A lysine on a strand of the target, a GIY-YIG domain-containing protein, sits amid acidic side chains from both helices of a 70-residue minibinder. All structures and binding effects described here are predictions, not measurements.

Target sequence: MPTKRPGRYWAYLLQCADGTYYAGSTNDVAGRIRLHNAGRGAKYVRGRAPASLVYMKRYHSCSTAMAAEWRLKRLTRREKMRLALAYKRVKHGAPLHY

Starting binder: DKQISREAVRQFEQDQIIFESLIRGFIEEVRRAIENGTLDYEEVKADYRDLIQIMLDELEEDLKDIEEEQ

Folding the sequences together gives this model.
């Protein structure tokens, strides 16, 4: 019987071309973004391409990633913007590299 | 198990940075509202409350991930 491995799931936030935000969850962030931008993803994003990734977090299960997606969807547009800006600081300005 | 543990710690550290940045931003927005006499800080509080609670929930999830790897 094969040993169960931890899952690789993500909840994420995209900023669309019109400045609005889209929250989702997936097991393949890069592939999902490609589908969105190729017009094969969510209906909301297809009308607002291109979209860029502005936040993501990994989870071990689909259910926890989906719960996180729901939390992201509850945020106002301004709260999503604030989260994206804070995440940008993690990527670009984290002082922990030393 | 040790690779999973290091990943969970990294996620906690990232969420900590996000949380600190949001708290600092909240305080700056409230301070600015007071200085400008707009007194609209109740709206600022409402805008941040759900986000701050969500980040607390994420930190708790990160701790569960770390504990489960023990």
């Amino acid at each position: 019987m094969p040993t169960k491995r931890p899952g690789r799931y993500w909840a994420y936030l995209l900023q669309c071309a019109d400045g609005t935000y889209y929250a989702g969850s997936t097991n393949d962030v890069a592939g999902r973004i490609r589908l969105h931008n190729a017009g094969r993803g969510a209906k909301y994003v297809r009308g607002r391409a291109p979209a860029s990734l502005v936040y993501m977090k990994r989870y071990h299960s689909c259910s926890t990633a989906m719960a996180a997606e729901w939390r992201l969807k509850r945020l106002t547009r301004r709260e999503k913007m604030r989260l994206a800006l804070a995440y940008k600081r993690v990527k670009h300005g984290a002082p922990l590299h030393y | 198990d040790k690779q999973i543990s290091r990943e969970a710690v990294r996620q906690f550290e990232q969420d900590q940075i996000i949380f600190e940045s949001l708290i600092r931003g909240f305080i700056e927005e409230v301070r600015r509202a007071i200085e400008n006499g707009t007194l609209d800080y109740e709206e600022v509080k409402a805008d941040y409350r759900d986000l701050i609670q969500i980040m607390l929930d994420e930190l708790e999830e990160d701790l569960k991930d770390i504990e489960e790897e023990q």

That lysine, Lys57, pairs with the binder's Asp15, Glu58 and Asp62. The binder's first helix also lies along target Ala86, Tyr87 and Val90, and its second along Arg71, Leu75 and Glu79. Each step makes replacements in the parent, the best design so far.

## Step 1: Positions 13 and 47

The binder takes Glu13 to Leu and Asp47 to Ala. Glu13, on the first helix, has no regular partner, while Asp47, on the second, forms a salt bridge with target Arg78. The pair is predicted to render the binder less potent at binding. No reliable bound structure emerges. Losing the bridge may contribute, but the two effects cannot be separated.

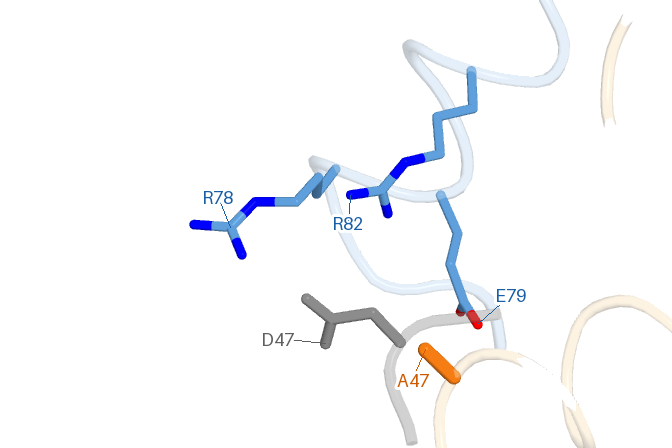
Asp47 to Ala, overlaid on the parent's pose, with the old side chain gray, the new one orange and target Arg78, Glu79 and Arg82 blue. Here and below, any dashes link polar atoms that lie close in one sampled model; only those that persist from model to model count as bonds in the text.

## Step 2: Positions 11, 46, 47 and 58

The binder replacements are Gln11 to Val, Ala46 to Gln, Asp47 to Asn and Glu58 to Leu. Gln11 hydrogen-bonds to the backbone of target Arg58, Ala46 grazes Glu79, and Asp47 pairs with Arg78. Glu58 bridges target Lys57 and Arg71 and hydrogen-bonds to Tyr59. Think of the set as a large downgrade to predicted binding. The variant cannot be placed with confidence. Leucine cannot reproduce the polar bonds of Glu58, a plausible cause, though not tested alone.

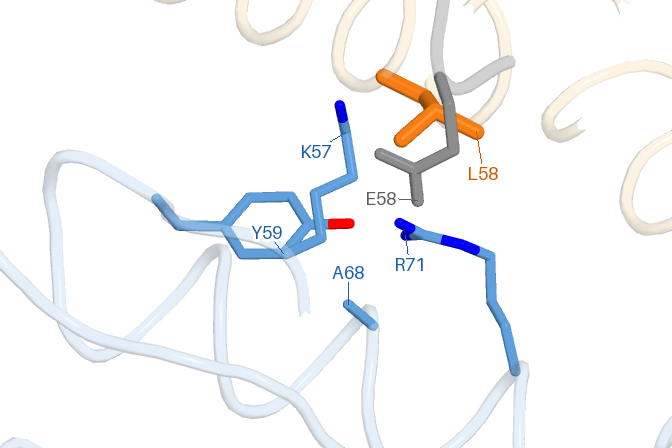
Glu58 to Leu, with target Lys57, Tyr59, Ala68 and Arg71.

## Step 3: Positions 11 and 69

Gln11 to Asn shortens the binder amide that bonds to the backbone of target Arg58, and Glu69 to Lys reverses a charge with no lasting target contact. The modelled complex is likely tighter than the parent's, and both replacements are carried forward. Asn11 keeps the bond and also rests against target Lys57, while binder Gln14 gains contacts with Met56 and Tyr87. Lys69 remains unengaged, although its share of the effect is unknown.

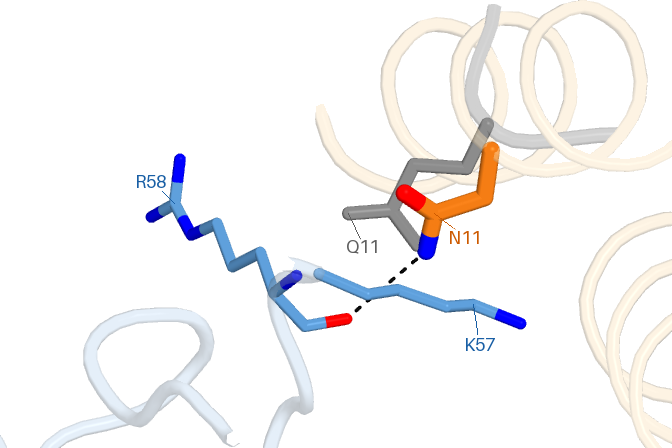
Gln11 to Asn, with target Lys57 and Arg58.

## Step 4: Positions 29 and 54

Glu29 to Arg changes a first-helix partner of target Arg82, and Ile54 to Met changes a second-helix residue lying against target Arg71 and Leu75. Together they seem to hurt predicted binding badly. The binding geometry becomes uncertain. Turning a salt bridge into a meeting of arginines could cause repulsion, but methionine may also play a part.

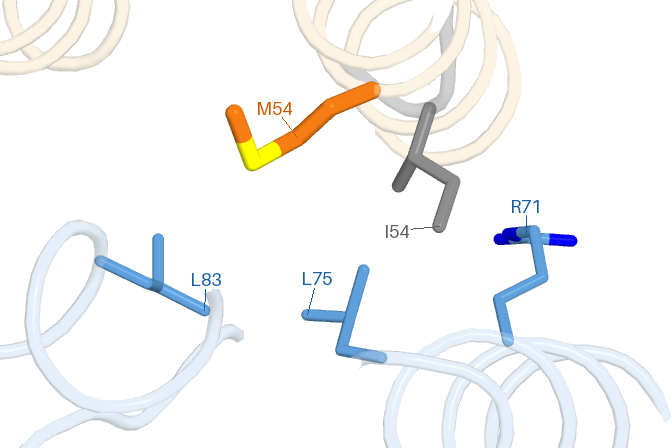
Ile54 to Met, overlaid on the parent's pose, with target Arg71, Leu75 and Leu83.

## Step 5: Positions 7 and 24

The binder's first helix takes Glu7 to Trp and Arg24 to Gln. Glu7 forms a salt bridge with target Arg58, and Arg24 sits near the like charge of Arg89. With both applied, binding is expected to stay about flat, so the parent stands. Trp7 lies against target Pro6, Arg58 and His60, and Gln24 finds no partner. New packing and reduced repulsion may offset the lost bridge.

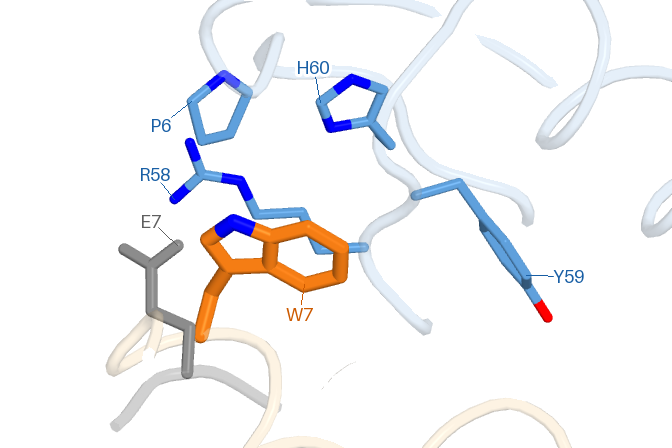
Glu7 to Trp, with target Pro6, Arg58, Tyr59 and His60.

## Step 6: Positions 14 and 54

Gln14 to Pro accompanies Ile54 to Leu. Binder Gln14 bonds to the backbone of target Met56 and touches Tyr87 and Val90; Ile54 meets Arg71 and Leu75. The replacements render the binder less potent in predicted binding. Leu54 adds target Leu72, but Pro14 retains only Val90. Proline lacks a backbone amide hydrogen and may also disturb the first helix.

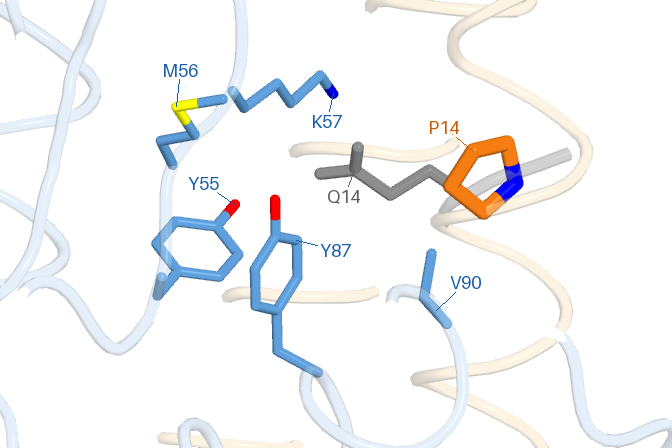
Gln14 to Pro, with target Met56, Tyr87 and Val90.

## Step 7: Position 61

Glu61 to Val replaces a second-helix acid paired with target Arg71. This amounts to a large downgrade in computed binding. No dependable complex is obtained. The lost salt bridge probably matters in this parent, and valine's low helix propensity may add to the cost.

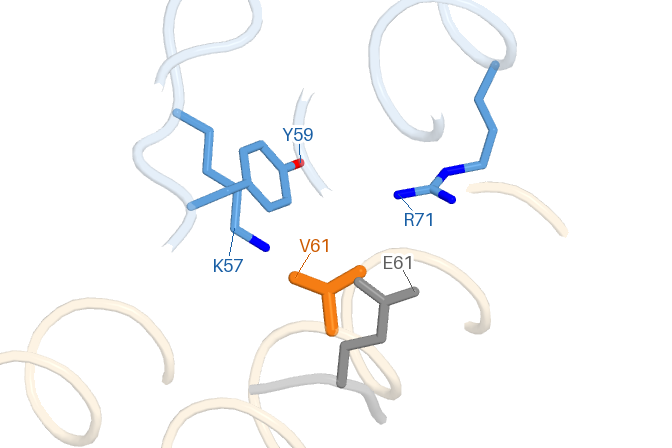
Glu61 to Val, overlaid on the parent's pose, with target Lys57, Tyr59 and Arg71.

## Step 8: Positions 11 and 22

The binder takes Asn11 to Glu and Leu22 to Phe. Asn11 contacts target Lys57 and the Arg58 backbone, while Leu22 nestles against Arg82 and Ala86. The complex is predicted to be far looser than the parent's. Its arrangement is unresolved, so contacts offer no explanation, although a lost backbone bond or crowding by the ring is conceivable.

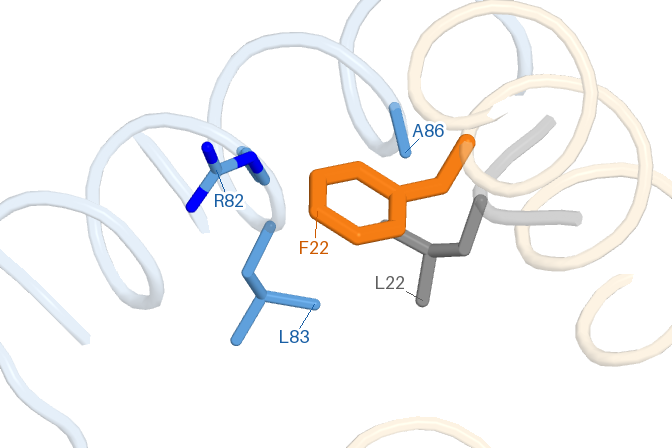
Leu22 to Phe, overlaid on the parent's pose, with target Arg82, Leu83 and Ala86.

## Step 9: Position 7

Glu7 to Asp shortens the binder acid that pairs with target Arg58. It seems not to matter for predicted binding, and is not kept. Asp7 preserves both the packing and the salt bridge, presumably because the flexible arginine accommodates either length.

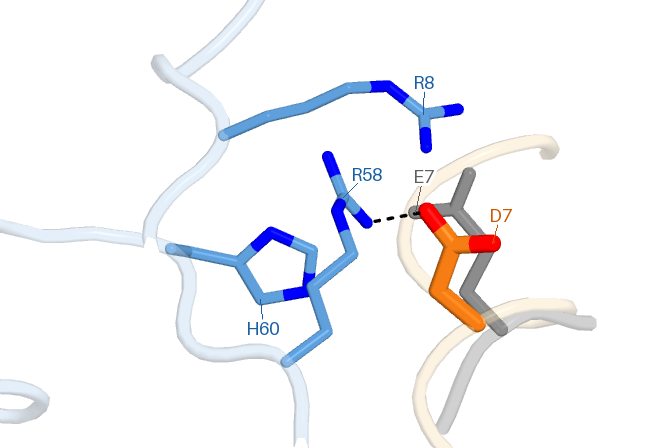
Glu7 to Asp, with target Arg8, Arg58 and His60.

## Step 10: Positions 20, 51, 58 and 61

The binder replacements are Glu20 to Arg, Leu51 to Ile, Glu58 to Lys and Glu61 to Pro. Glu20 brushes target Leu96, Leu51 touches Leu75 and Glu79, Glu58 engages Lys57, Tyr59 and Arg71, and Glu61 pairs with Arg71. If all are applied, binding is expected to fall sharply. The binder shifts, leaving Arg20 and Ile51 without regular partners. Lys58 bonds to target Tyr55, and Pro61 merely touches Arg71. Removing acids from a basic patch and putting proline in a helix are both plausible causes.

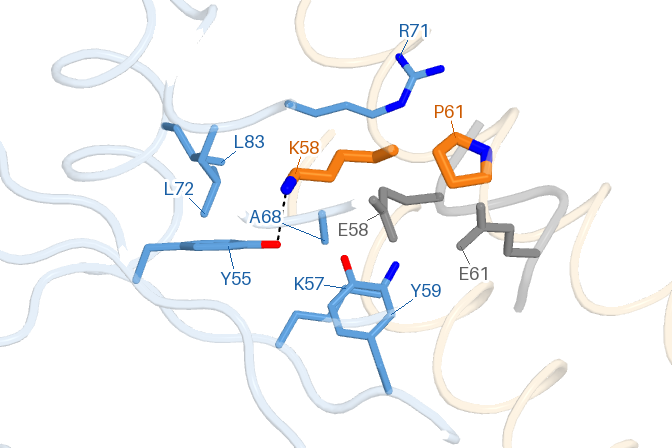
Glu58 to Lys and Glu61 to Pro, with target Tyr55, Lys57, Tyr59 and Arg71.

## Step 11: Positions 51 and 58

Leu51 to Ala trims the binder side chain against target Leu75 and Glu79, and Glu58 to Asp shortens the one reaching Lys57, Tyr59 and Arg71. The pair is computed to make the binder less potent at binding. Ala51 offers only a backbone hydrogen bond to Glu79, and Asp58 keeps only the Lys57 bridge. Bulk at 51, reach at 58, or both appear to matter.

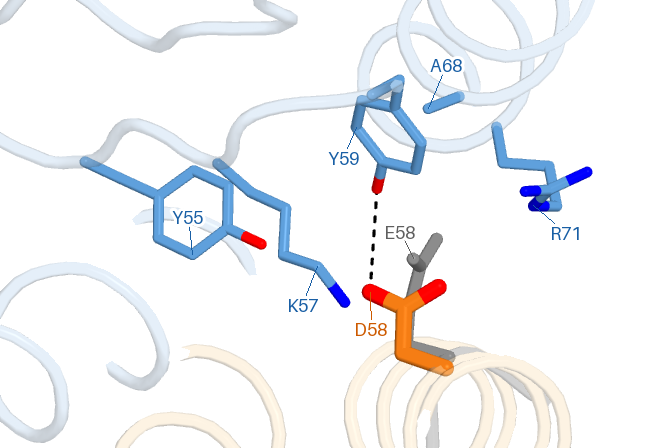
Glu58 to Asp, with target Lys57, Tyr59 and Arg71.

## Step 12: Positions 17 and 48

Ile17 to Gln comes with Tyr48 to Phe. Binder Ile17 lies against target Arg89 and Val90, while Tyr48 both touches and hydrogen-bonds to Arg82. Think of this as a major downgrade to modelled binding. No trustworthy placement is found. One replacement makes a nonpolar contact polar and the other removes a hydroxyl, so either could be responsible.

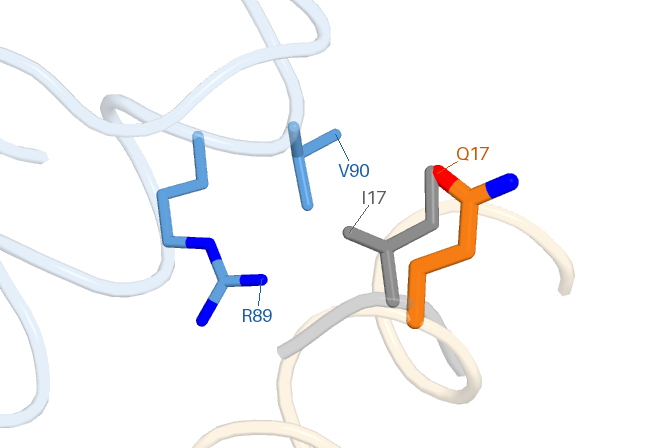
Ile17 to Gln, with target Arg89 and Val90.

## Step 13: Position 15

Asp15 to Thr neutralizes a first-helix residue that forms a salt bridge with target Lys57. The predicted complex is likely tighter, and this variant becomes the parent. Thr15 hydrogen-bonds to Lys57 and the binder resettles: its Ser21 bonds to target Ala86 and Arg89, its Leu22 reaches Leu83, and its Gln14 releases Met56. The benefit may come from this new seating more than from the threonine's own bond.

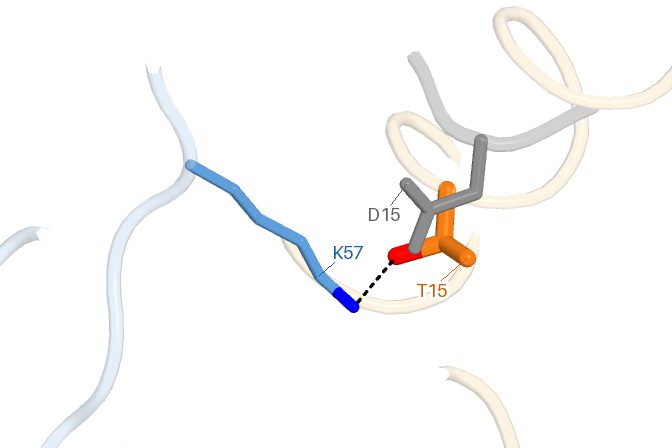
Asp15 to Thr, with target Lys57.

## Step 14: Positions 14, 25, 47 and 54

The binder takes Gln14 to Glu, Gly25 to Ile, Asp47 to Gln and Ile54 to Phe. In this parent Gln14 is unengaged, Gly25 skims target Arg89, Asp47 pairs with Arg82, and Ile54 touches Leu75 and Glu79. With these applied, predicted binding goes up, and all are carried forward.

The binder shifts again. Ile25 covers target Leu85, Ala86 and Arg89, and Phe54 settles among Tyr55, Arg71, Leu72, Leu75 and Leu83. Gln47 hydrogen-bonds to Arg82, while Glu14 stays free. Fuller burial of nonpolar surface is a reasonable explanation, although no replacement is isolated.

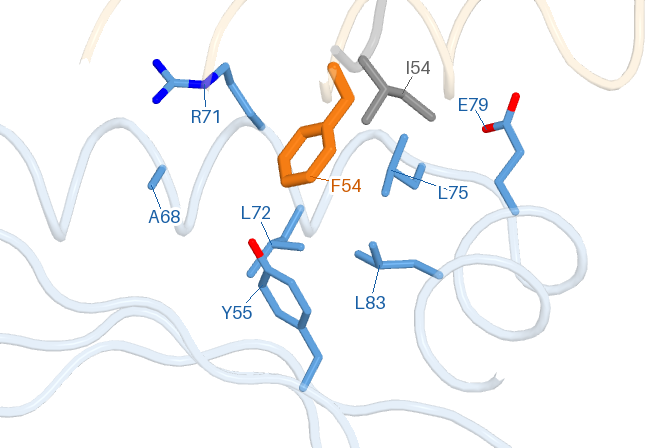
Ile54 to Phe, with target Tyr55, Arg71, Leu72, Leu75 and Leu83.

## Step 15: Positions 17 and 21

Ile17 to Val and Ser21 to Val alter the binder's first helix. Ile17 now touches target Val90 and Leu96, and Ser21 bonds to the Ala86 backbone. The pair seems to make little difference to computed binding, and the parent stands. Val17 loses Leu96, while Val21 gives up the hydrogen bond but contacts Ala86 and Arg89. Small gains and losses may cancel.

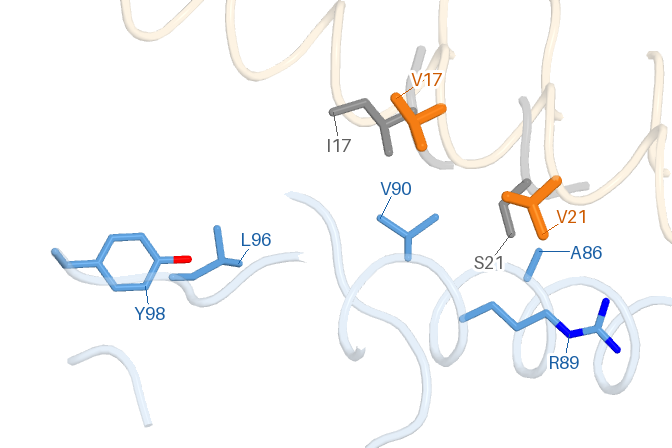
Ser21 to Val and Ile17 to Val, with target Ala86, Arg89, Val90 and Leu96.

## Step 16: Position 18

Ile18 to Thr puts a smaller, polar side chain where the binder meets target Tyr87. It leaves the binder about equally potent in predicted binding, and is not kept. Thr18 only brushes target Leu83, Ala86, Tyr87 and Val90, suggesting that close packing here contributes little.

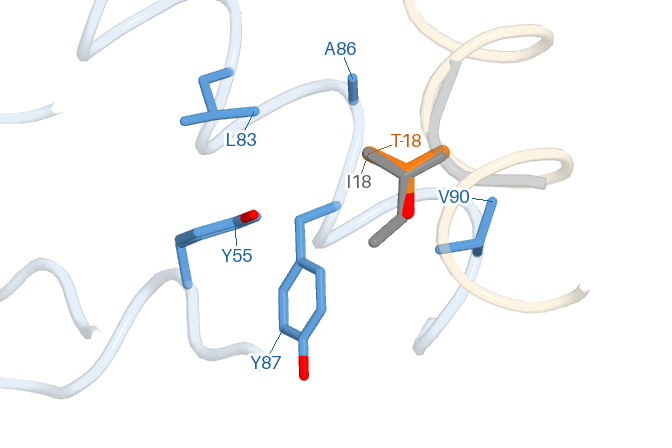
Ile18 to Thr, with target Leu83, Ala86, Tyr87 and Val90.

## What the target wants

The best design comes from step 14 and is predicted to bind far better than the start, with a confidently modelled interface. It carries Gln11 to Asn, Gln14 to Glu, Asp15 to Thr, Gly25 to Ile, Asp47 to Gln, Ile54 to Phe and Glu69 to Lys.

Final binder: DKQISREAVRNFEETQIIFESLIRIFIEEVRRAIENGTLDYEEVKAQYRDLIQFMLDELEEDLKDIEEKQ

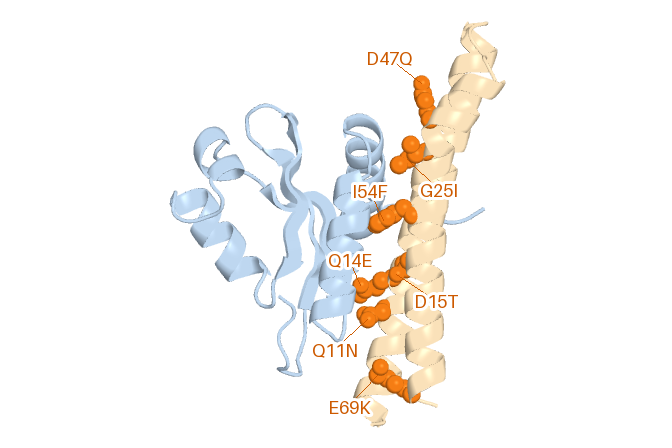
The final complex, with the target pale blue, the binder pale orange and side chains that differ from the start as orange spheres.

The predictions favor a nonpolar core: binder Phe54 among target Tyr55, Leu72, Leu75 and Leu83, Leu51 beside it, and Leu22 and Ile25 over target Ala86. Around it they favor a long acid at binder position 58 spanning target Lys57 and Arg71, with binder Glu29 and Tyr48 engaging Arg82. Along the target strand they favor a short amide at binder position 11, and threonine over aspartate at 15. Most of these preferences are inferred from grouped replacements, and positions 7 and 18 tolerate the alternatives tried.

The predictions discourage positive charges facing the target's basic residues, proline within the helices, and trimming positions 51 and 58 together. They also warn against replacing an acid paired with target Arg71 with valine, although that result for binder Glu61 comes from an earlier pose, and the residue is not among the final contacts.